# Sequence edits to a minibinder against RuvC

The target is the crossover junction endodeoxyribonuclease RuvC.

Target sequence: MKILGVDPSLHCTGYGVVECDGAQMRLVEGGIIAPGKATHLSQRLAELQRSLAHVITALHPDVMVVEEVFARTAYPRTAIMMAHARGALMCAAALGDVPVYHYAATAVKRALIGNGSASKEQVASMVVQTLRLRRLPSPPDVTDALALAITHGRRSMAPSALQPKL

Starting binder sequence: MRSPTGLAALLARARAAAAEGRYVKLTTFFRYDDDDIVEVSFDGTGDDAENERQLRRLERLVRRR

Modelled complex:
């Protein structure tokens, strides 16, 4: 099963594609998409959609995974901009006939570490270990996208487990 | 076995962006055999001359393997 994780951001979206074969997982591709800052919001959203659509066409993922959105945040403007980016990327998945799933940050940490309160460094270390990488991918935005993909892969091995579909 | 589609796919995406007048930075990481991550970038957020220079760089990389 090929899983596309996405970490939405208007200025630097991370993605990661993982191949799952039972408990074995390997990196297929990861990367970033960063629209030019001089373009309007609508053009930046269109760029995210188009660039992710190219990834979907090239790699044919079976599912896309994003982080669950929470209503409360200390930075509402940042959350709104992330939600714009998230919508454009989900649209790319829908147009490519790729089903979308989501997980809370605590569910990601629990799936990777066994602890919902794990640090970002612990999550990053487990991504490196799980995918058998020599070092953390640069930039770290890819790491969060890979963590989402790994989470779905692990949750998909559990019989009759409910996976939060969008 | 290394995946040539990652690098070729980045070049295709960069060419499409340049042809459509879209300014975007793309970075791709892919597994090279069982070794480390290979990172390749196209920074198309500059001007058209710089974009052409980076496209030629990517073309040479694709040609090597």
């Amino acid at each position: 099963m090929k899983i596309l994780g996405v970490d939405p951001s208007l200025h630097c979206t991370g993605y990661g594609v993982v191949e799952c074969d039972g408990a074995q997982m390997r990196l297929v591709e990861g990367g970033i998409i960063a629209p030019g800052k001089a373009t309007h919001l609508s053009q930046r959203l269109a760029e995210l959609q188009r660039s992710l659509a190219h990834v979907i066409t090239a790699l044919h993922p079976d599912v896309m995974v994003v982080e669950e959105v929470f209503a409360r945040t200390a930075y509402p403007r940042t959350a709104i901009m992330m939600a714009h980016a998230r919508g454009a990327l989900m649209c790319a998945a829908a147009l490519g006939d790729v089903p979308v799933y989501h997980y809370a940050a605590t569910a990601v940490k629990r799936a990777l570490i066994g602890n919902g309160s794990a640090s970002k460094e612990q999550v990053a270390s487990m991504v490196v270990q799980t995918l058998r990488l020599r070092r953390l991918p640069s930039p770290p935005d890819v790491t969060d996208a890979l963590a989402l993909a790994i989470t779905h892969g692990r949750r998909s091995m559990a019989p009759s487990a409910l996976q939060p579909k969008l | 076995m290394r995946s040539p589609t990652g690098l070729a796919a980045l070049l295709a995406r960069a060419r499409a962006a340049a042809a459509e007048g879209r300014y975007v930075k793309l970075t791709t990481f892919f597994r090279y055999d069982d070794d480390d991550i290979v990172e390749v970038s196209f920074d198309g957020t500059g001007d058209d001359a710089e974009n052409e220079r980076q496209l030629r760089r990517l073309e040479r990389l694709v040609r090597r393997r």

All structures and outcomes here are computed predictions, with no laboratory measurement behind them.

(1) The first mutant carries V24N, L26Y, T27M and T45I. Predicted affinity after these edits is greatly reduced, and the starting design remains the current lead. In that design, the binder's first strand pairs with a target strand: V24 rests against target E47, L26 against target I33, and T27 against target I32, with which it also forms a backbone hydrogen bond. Binder T45, in a loop, only grazes target G36. The mutant cannot be placed reliably on the target, so its contacts are unknown. Larger side chains at 26 and 27 may crowd the paired strands, but no edit is isolated.

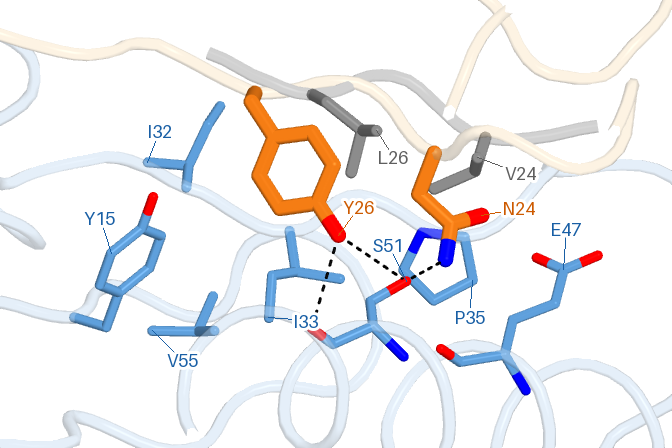
Binder edits V24N and L26Y near target I32, I33 and E47, with old side chains in gray, new ones in orange and target residues in blue. Dashes in these pictures mark polar contacts in a single prediction; the text counts only contacts that most of the models share.

(2) For T28S, the call is that predicted binding is flat, and the edit is not kept. Binder T28, in the first strand, lies against target E29. Serine retains that contact and adds hydrogen bonds to target Y15 and E29, while binder F29 trades a contact with target S138 for one with target L27. The new bonds may do little more than replace those the same groups would make with water.

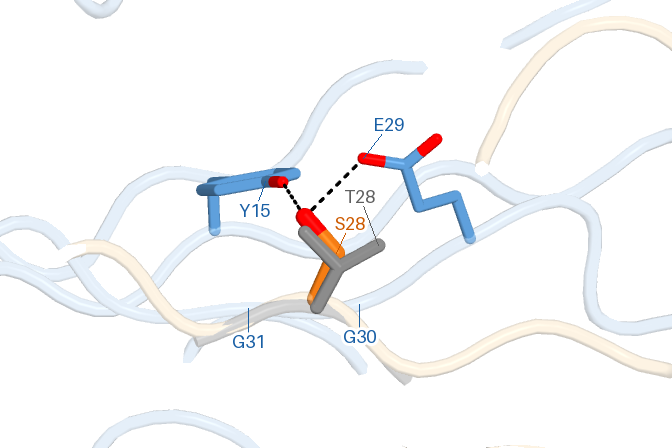
Binder edit T28S with target Y15, E29, G30 and G31.

(3) Together, R22E, F29Y and F30L amount to a large loss for predicted binding, and they are discarded. In the current lead, binder loop residue R22 forms a salt bridge with target E47 and lies against the like-charged target R50. Binder F29 pairs its backbone with target G30 and contacts target G30, G31, S138, P139 and V142, whereas binder F30 hardly reaches the target. No dependable arrangement emerges for the mutant. Glutamate could repel target E47, and the tyrosine hydroxyl may fit poorly at a largely nonpolar site, but these effects cannot be separated.

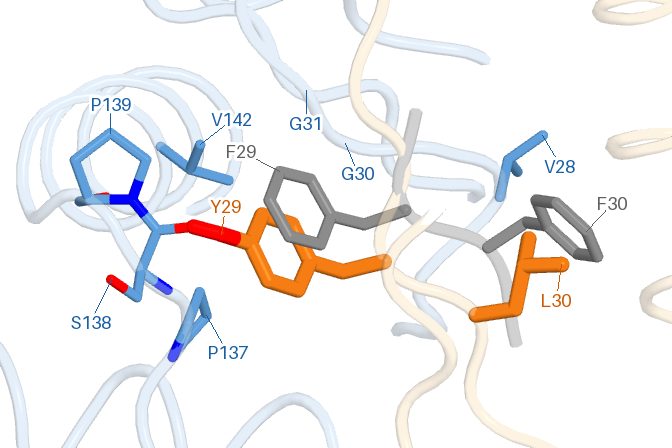
Binder edits F29Y and F30L with target V28, G30, G31, P139 and V142.

(4) With Y23K and T27V, the modelled grip on the target tightens, and this mutant becomes the current lead. Binder loop position 23 keeps its backbone hydrogen bond to target G36, and position 27 keeps both its backbone bond and its packing with target I32. The contacts therefore do not explain the gain. Valine has a methyl where threonine has a hydroxyl, which plausibly suits the nonpolar target I32, although Y23K may also contribute.

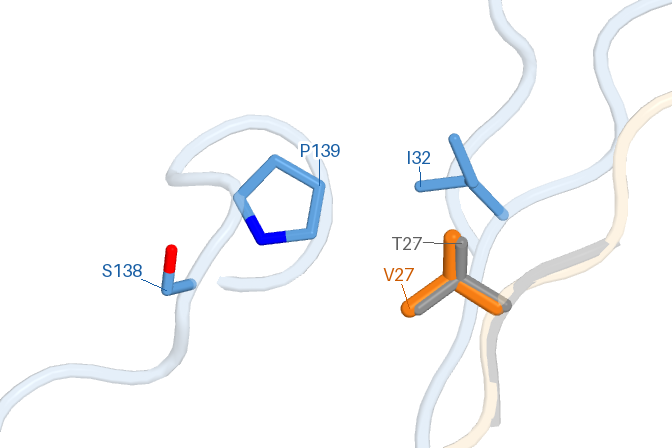
Binder edit T27V with target I32, S138 and P139.

(5) The affinity of the K25I, F29T and F30W mutant is estimated to be far lower than that of the current lead, which stays in place. Before these first-strand edits, binder K25 bonds to the backbone of target A34, F29 contacts target G30, G31, P137 and V142, and F30 brushes target V28. The mutant's position on the target is uncertain. Threonine is probably too small to cover the surface that the phenyl ring occupies, though the other edits may share responsibility.

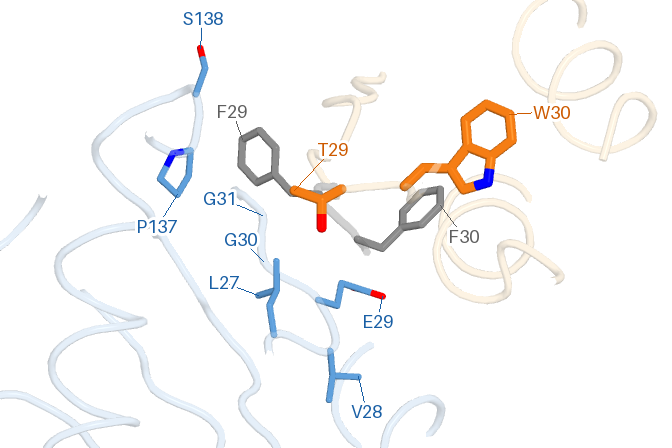
Binder edits F29T and F30W, overlaid on the earlier design's pose, with target V28, G30, G31 and P137.

(6) After T28A, Y32D and I37L, predicted affinity is improved, and all three edits are carried forward. Binder A28 sits against target E29 as threonine did, so that contact needs no hydroxyl. Binder position 32 has no consistent target contact before or after. In the second strand, binder I37 touches target L133 and makes a backbone hydrogen bond to target R135, whereas L37 lies against R135. Binder D35 loses a backbone bond to target R134. These shifts do not reveal which edit helps.

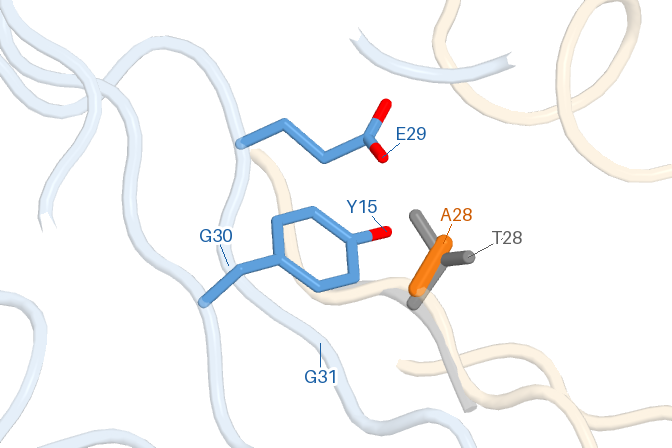
Binder edit T28A with target Y15, E29, G30 and G31.

(7) For L26V, A28S, F29M and L37R, the call is that predicted binding is sharply down, and none is kept. In the current lead, these four positions contact target I33, E29, G30 and R135, respectively. The mutant yields no trustworthy complex. Serine at 28 is tolerated in mutant 2, which points toward the other edits. Valine shortens the reach toward target I33, methionine replaces a flat ring with a flexible chain, and arginine brings a positive charge toward target R135.

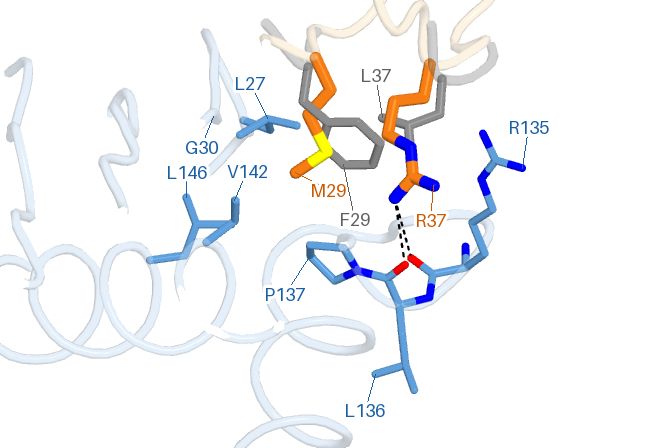
Binder edits F29M and L37R with target L27, G30, R135, P137 and V142.

(8) On its own, G6L is a gain for predicted binding, and it joins the current lead. Binder G6, in the first helix, only skims target E29. Leucine extends light contact to target V28, E29 and L59, and binder M1 newly settles against target L59. The benefit may come from covering this nonpolar patch, from leucine's greater tendency to form a helix, or from both.

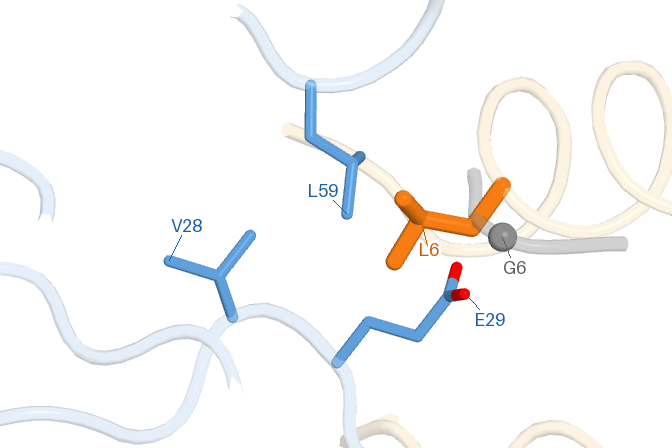
Binder edit G6L with target V28, E29 and L59.

(9) With L26F and F30V, the modelled grip loosens, and the current lead is retained. Binder L26 fits against target I33, but phenylalanine makes only glancing contact with target I32 and I33 despite its larger size. Binder V30 gains contact with target E29, where F30 only brushed target L27 and V28, and binder R13 loses its hydrogen bond to target Y15. A poor fit of the rigid ring at 26 is a reasonable inference, although the edits are not tested apart.

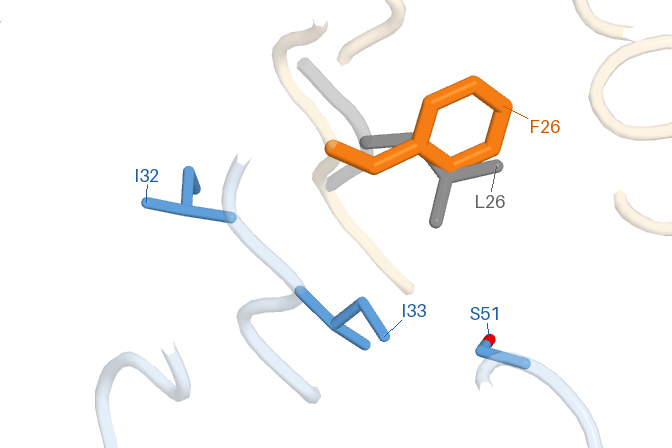
Binder edit L26F with target I32, I33 and S51.

(10) The affinity of the V24R, F29I and E39W mutant is estimated to be far below that of the current lead, and it is set aside. Binder R24 adds a salt bridge to target E47, and W39 lies against target R135, P137 and S138, a loop that glutamate hardly reached. Binder I29 keeps the backbone bond and contact with target G30, but exchanges target G31, S138 and V142 for L27 and P137. Binder R22 loses contact with target R50. The added contacts do not rescue the mutant, perhaps because losing the ring at 29 outweighs them.

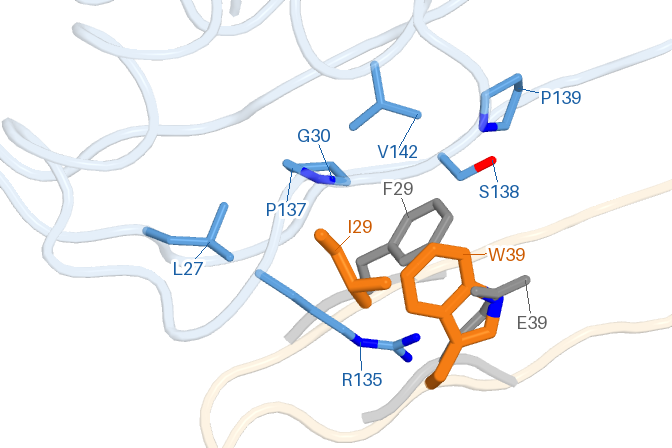
Binder edits F29I and E39W with target L27, G30, R135, P137, S138 and V142.

(11) After R22K, V27A, L37F and E39V, predicted affinity is greatly reduced, and the edits are dropped. In the current lead, binder R22 pairs with target E47, V27 covers target I32, L37 lies along target R135, and E39 is at the fringe of the interface. The mutant has no reliable placement, even with binder L26 and F29 intact. Alanine may leave target I32 poorly covered, and phenylalanine may crowd the target loop, but the cause is unresolved.

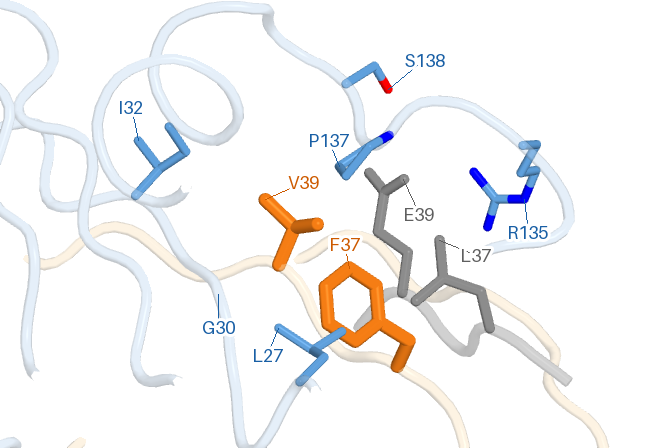
Binder edits L37F and E39V, overlaid on the earlier design's pose, with target L27, R135, P137 and S138.

(12) For A28V, the call is that predicted binding is flat, so alanine stays. Valine meets target E29 just as alanine does, while binder R13 loses its salt bridge to that residue. Together with mutant 2, this suggests that position 28 accepts several small side chains and gains little from extra bulk.

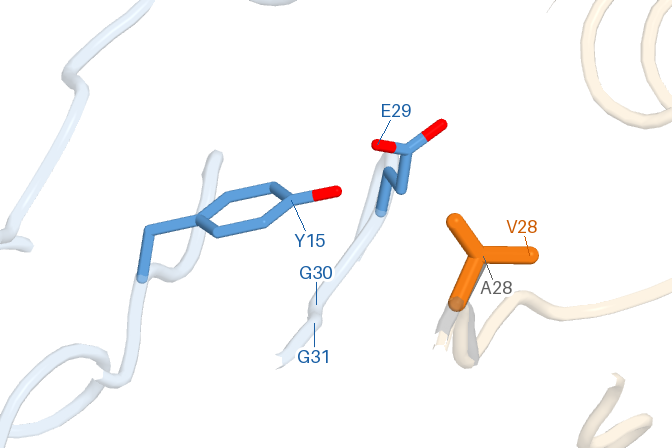
Binder edit A28V with target Y15, E29, G30 and G31.

(13) The pair A9S and R31L is a gain for predicted binding, and both enter the current lead. Binder position 9, in the first helix, remains in faint contact with target A58. In the first strand, binder R31 hydrogen bonds to the backbone of target L131 and R132, whereas L31 rests against target L27. Binder D34 gains a backbone bond to target R134, and binder L37 reaches target P137. Replacing a long, charged side chain with nonpolar packing may suit this arginine-rich region, though a contribution from A9S is not excluded.

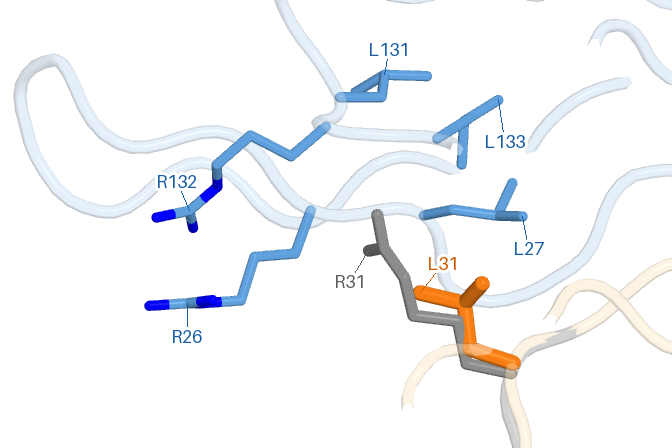
Binder edit R31L with target L27, L131, R132 and L133.

(14) With L6K, R13V and F30I, the modelled grip neither tightens nor loosens, and the edits are not kept. Lysine gives up the contact of binder L6 with target V28. In the same helix, binder R13 bonds to target Y15 and E29 and touches target H54 and V55, whereas valine contacts only target S51 and H54. Binder M1 and F29 also lose target L59 and G31, respectively. In return, binder I30 meets target E29, S9 bonds to target E29 and touches target V55, and A16 reaches target H54. These gains may offset the losses, which suggests that the polar bonds of binder R13 are replaceable.

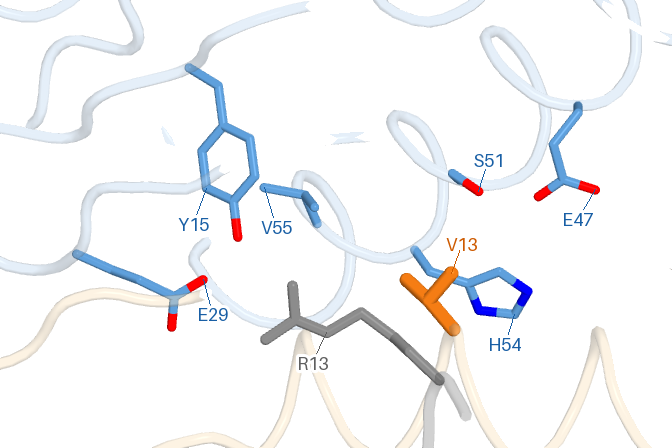
Binder edit R13V with target Y15, E29, S51, H54 and V55.

(15) The affinity of the S3A, L11A, D35G and V62A mutant is estimated to be higher than that of the current lead, which it replaces. Binder helix positions 3, 11 and 62 have no lasting target contact before or after, and position 35 only grazes target R134 in either form. Elsewhere, binder E20 gains a salt bridge with target R50, and binder F29 loses contact with target G31. The edited residues' contacts do not explain the gain, which may act indirectly through the binder's fold.

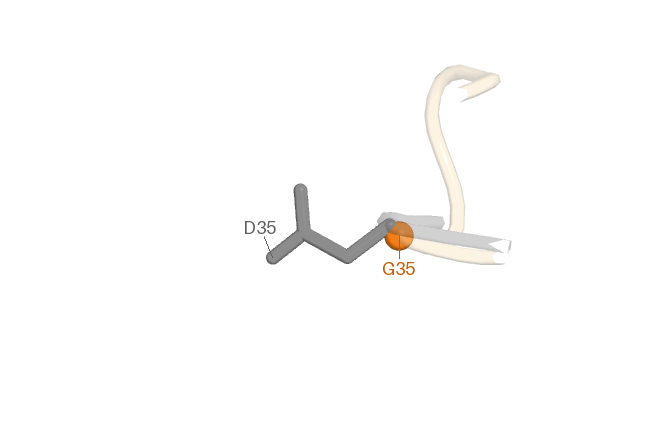
Binder edit D35G, with no target residue close enough to be drawn.

(16) After V38R, predicted affinity is essentially unchanged, and valine is retained. Both side chains at this second-strand position make only marginal contact with target R135, which may be why the added positive charge is tolerated. The salt bridge between binder E20 and target R50 disappears without evident cost, so it is unlikely to be a major anchor.

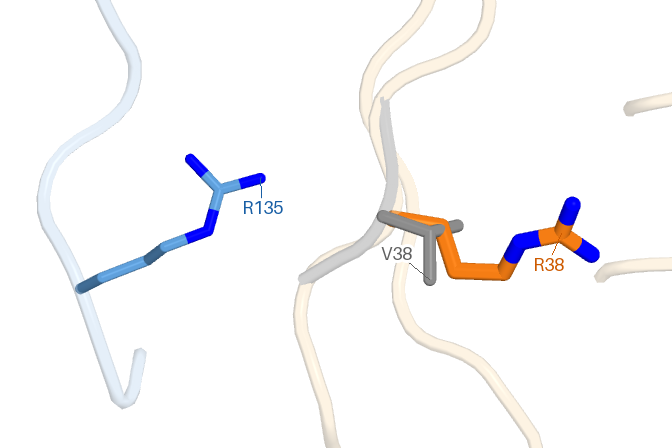
Binder edit V38R with target R135.

The best design overall is mutant 15, which has a confidently modelled interface and is predicted to bind far better than the starting design. It carries S3A, G6L, A9S, L11A, Y23K, T27V, T28A, R31L, Y32D, D35G, I37L and V62A.

Final binder sequence: MRAPTLLASLAARARAAAAEGRKVKLVAFFLDDDGDLVEVSFDGTGDDAENERQLRRLERLARRR

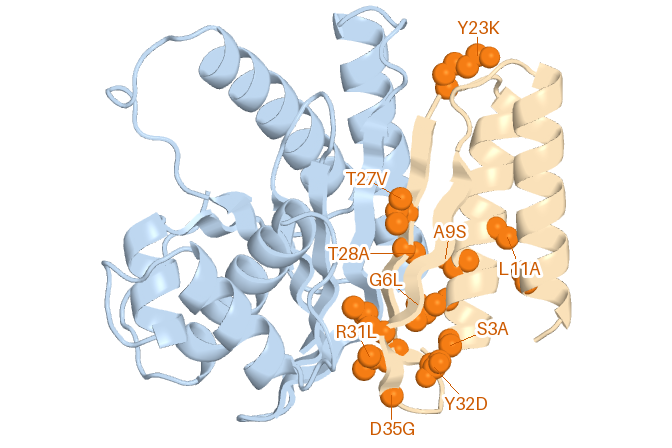
The whole final complex, with the target in pale blue, the binder in pale orange and side chains that differ from the start as orange spheres.

The predictions favor a binder that pairs with the target's strand, through backbone hydrogen bonds from binder positions 23, 25, 27 and 29 to target G36, A34, I32 and G30. Along this stretch, they favor valine at 24 beside target E47, leucine at 26 against target I33, valine at 27 against target I32, a small residue at 28, and phenylalanine at 29 among target G30, P137 and V142. Every mutant that replaces binder V24, L26 or F29 fares worse, although each also carries other edits.

Around this core, the favored designs have leucine at binder position 6 near target V28, the only gain traced to a single edit, and leucines at 31 and 37 against target L27 and the loop containing target R135. They keep binder R22 paired with target E47, while the polar bonds of binder R13 appear exchangeable for other contacts. The predictions argue against removing or hydroxylating the ring at 29, placing an aromatic residue at 26, and, more tentatively, changing the size of 27 or putting arginine or phenylalanine at 37. An extra hydrogen bond or salt bridge is not in itself a sign of stronger predicted binding.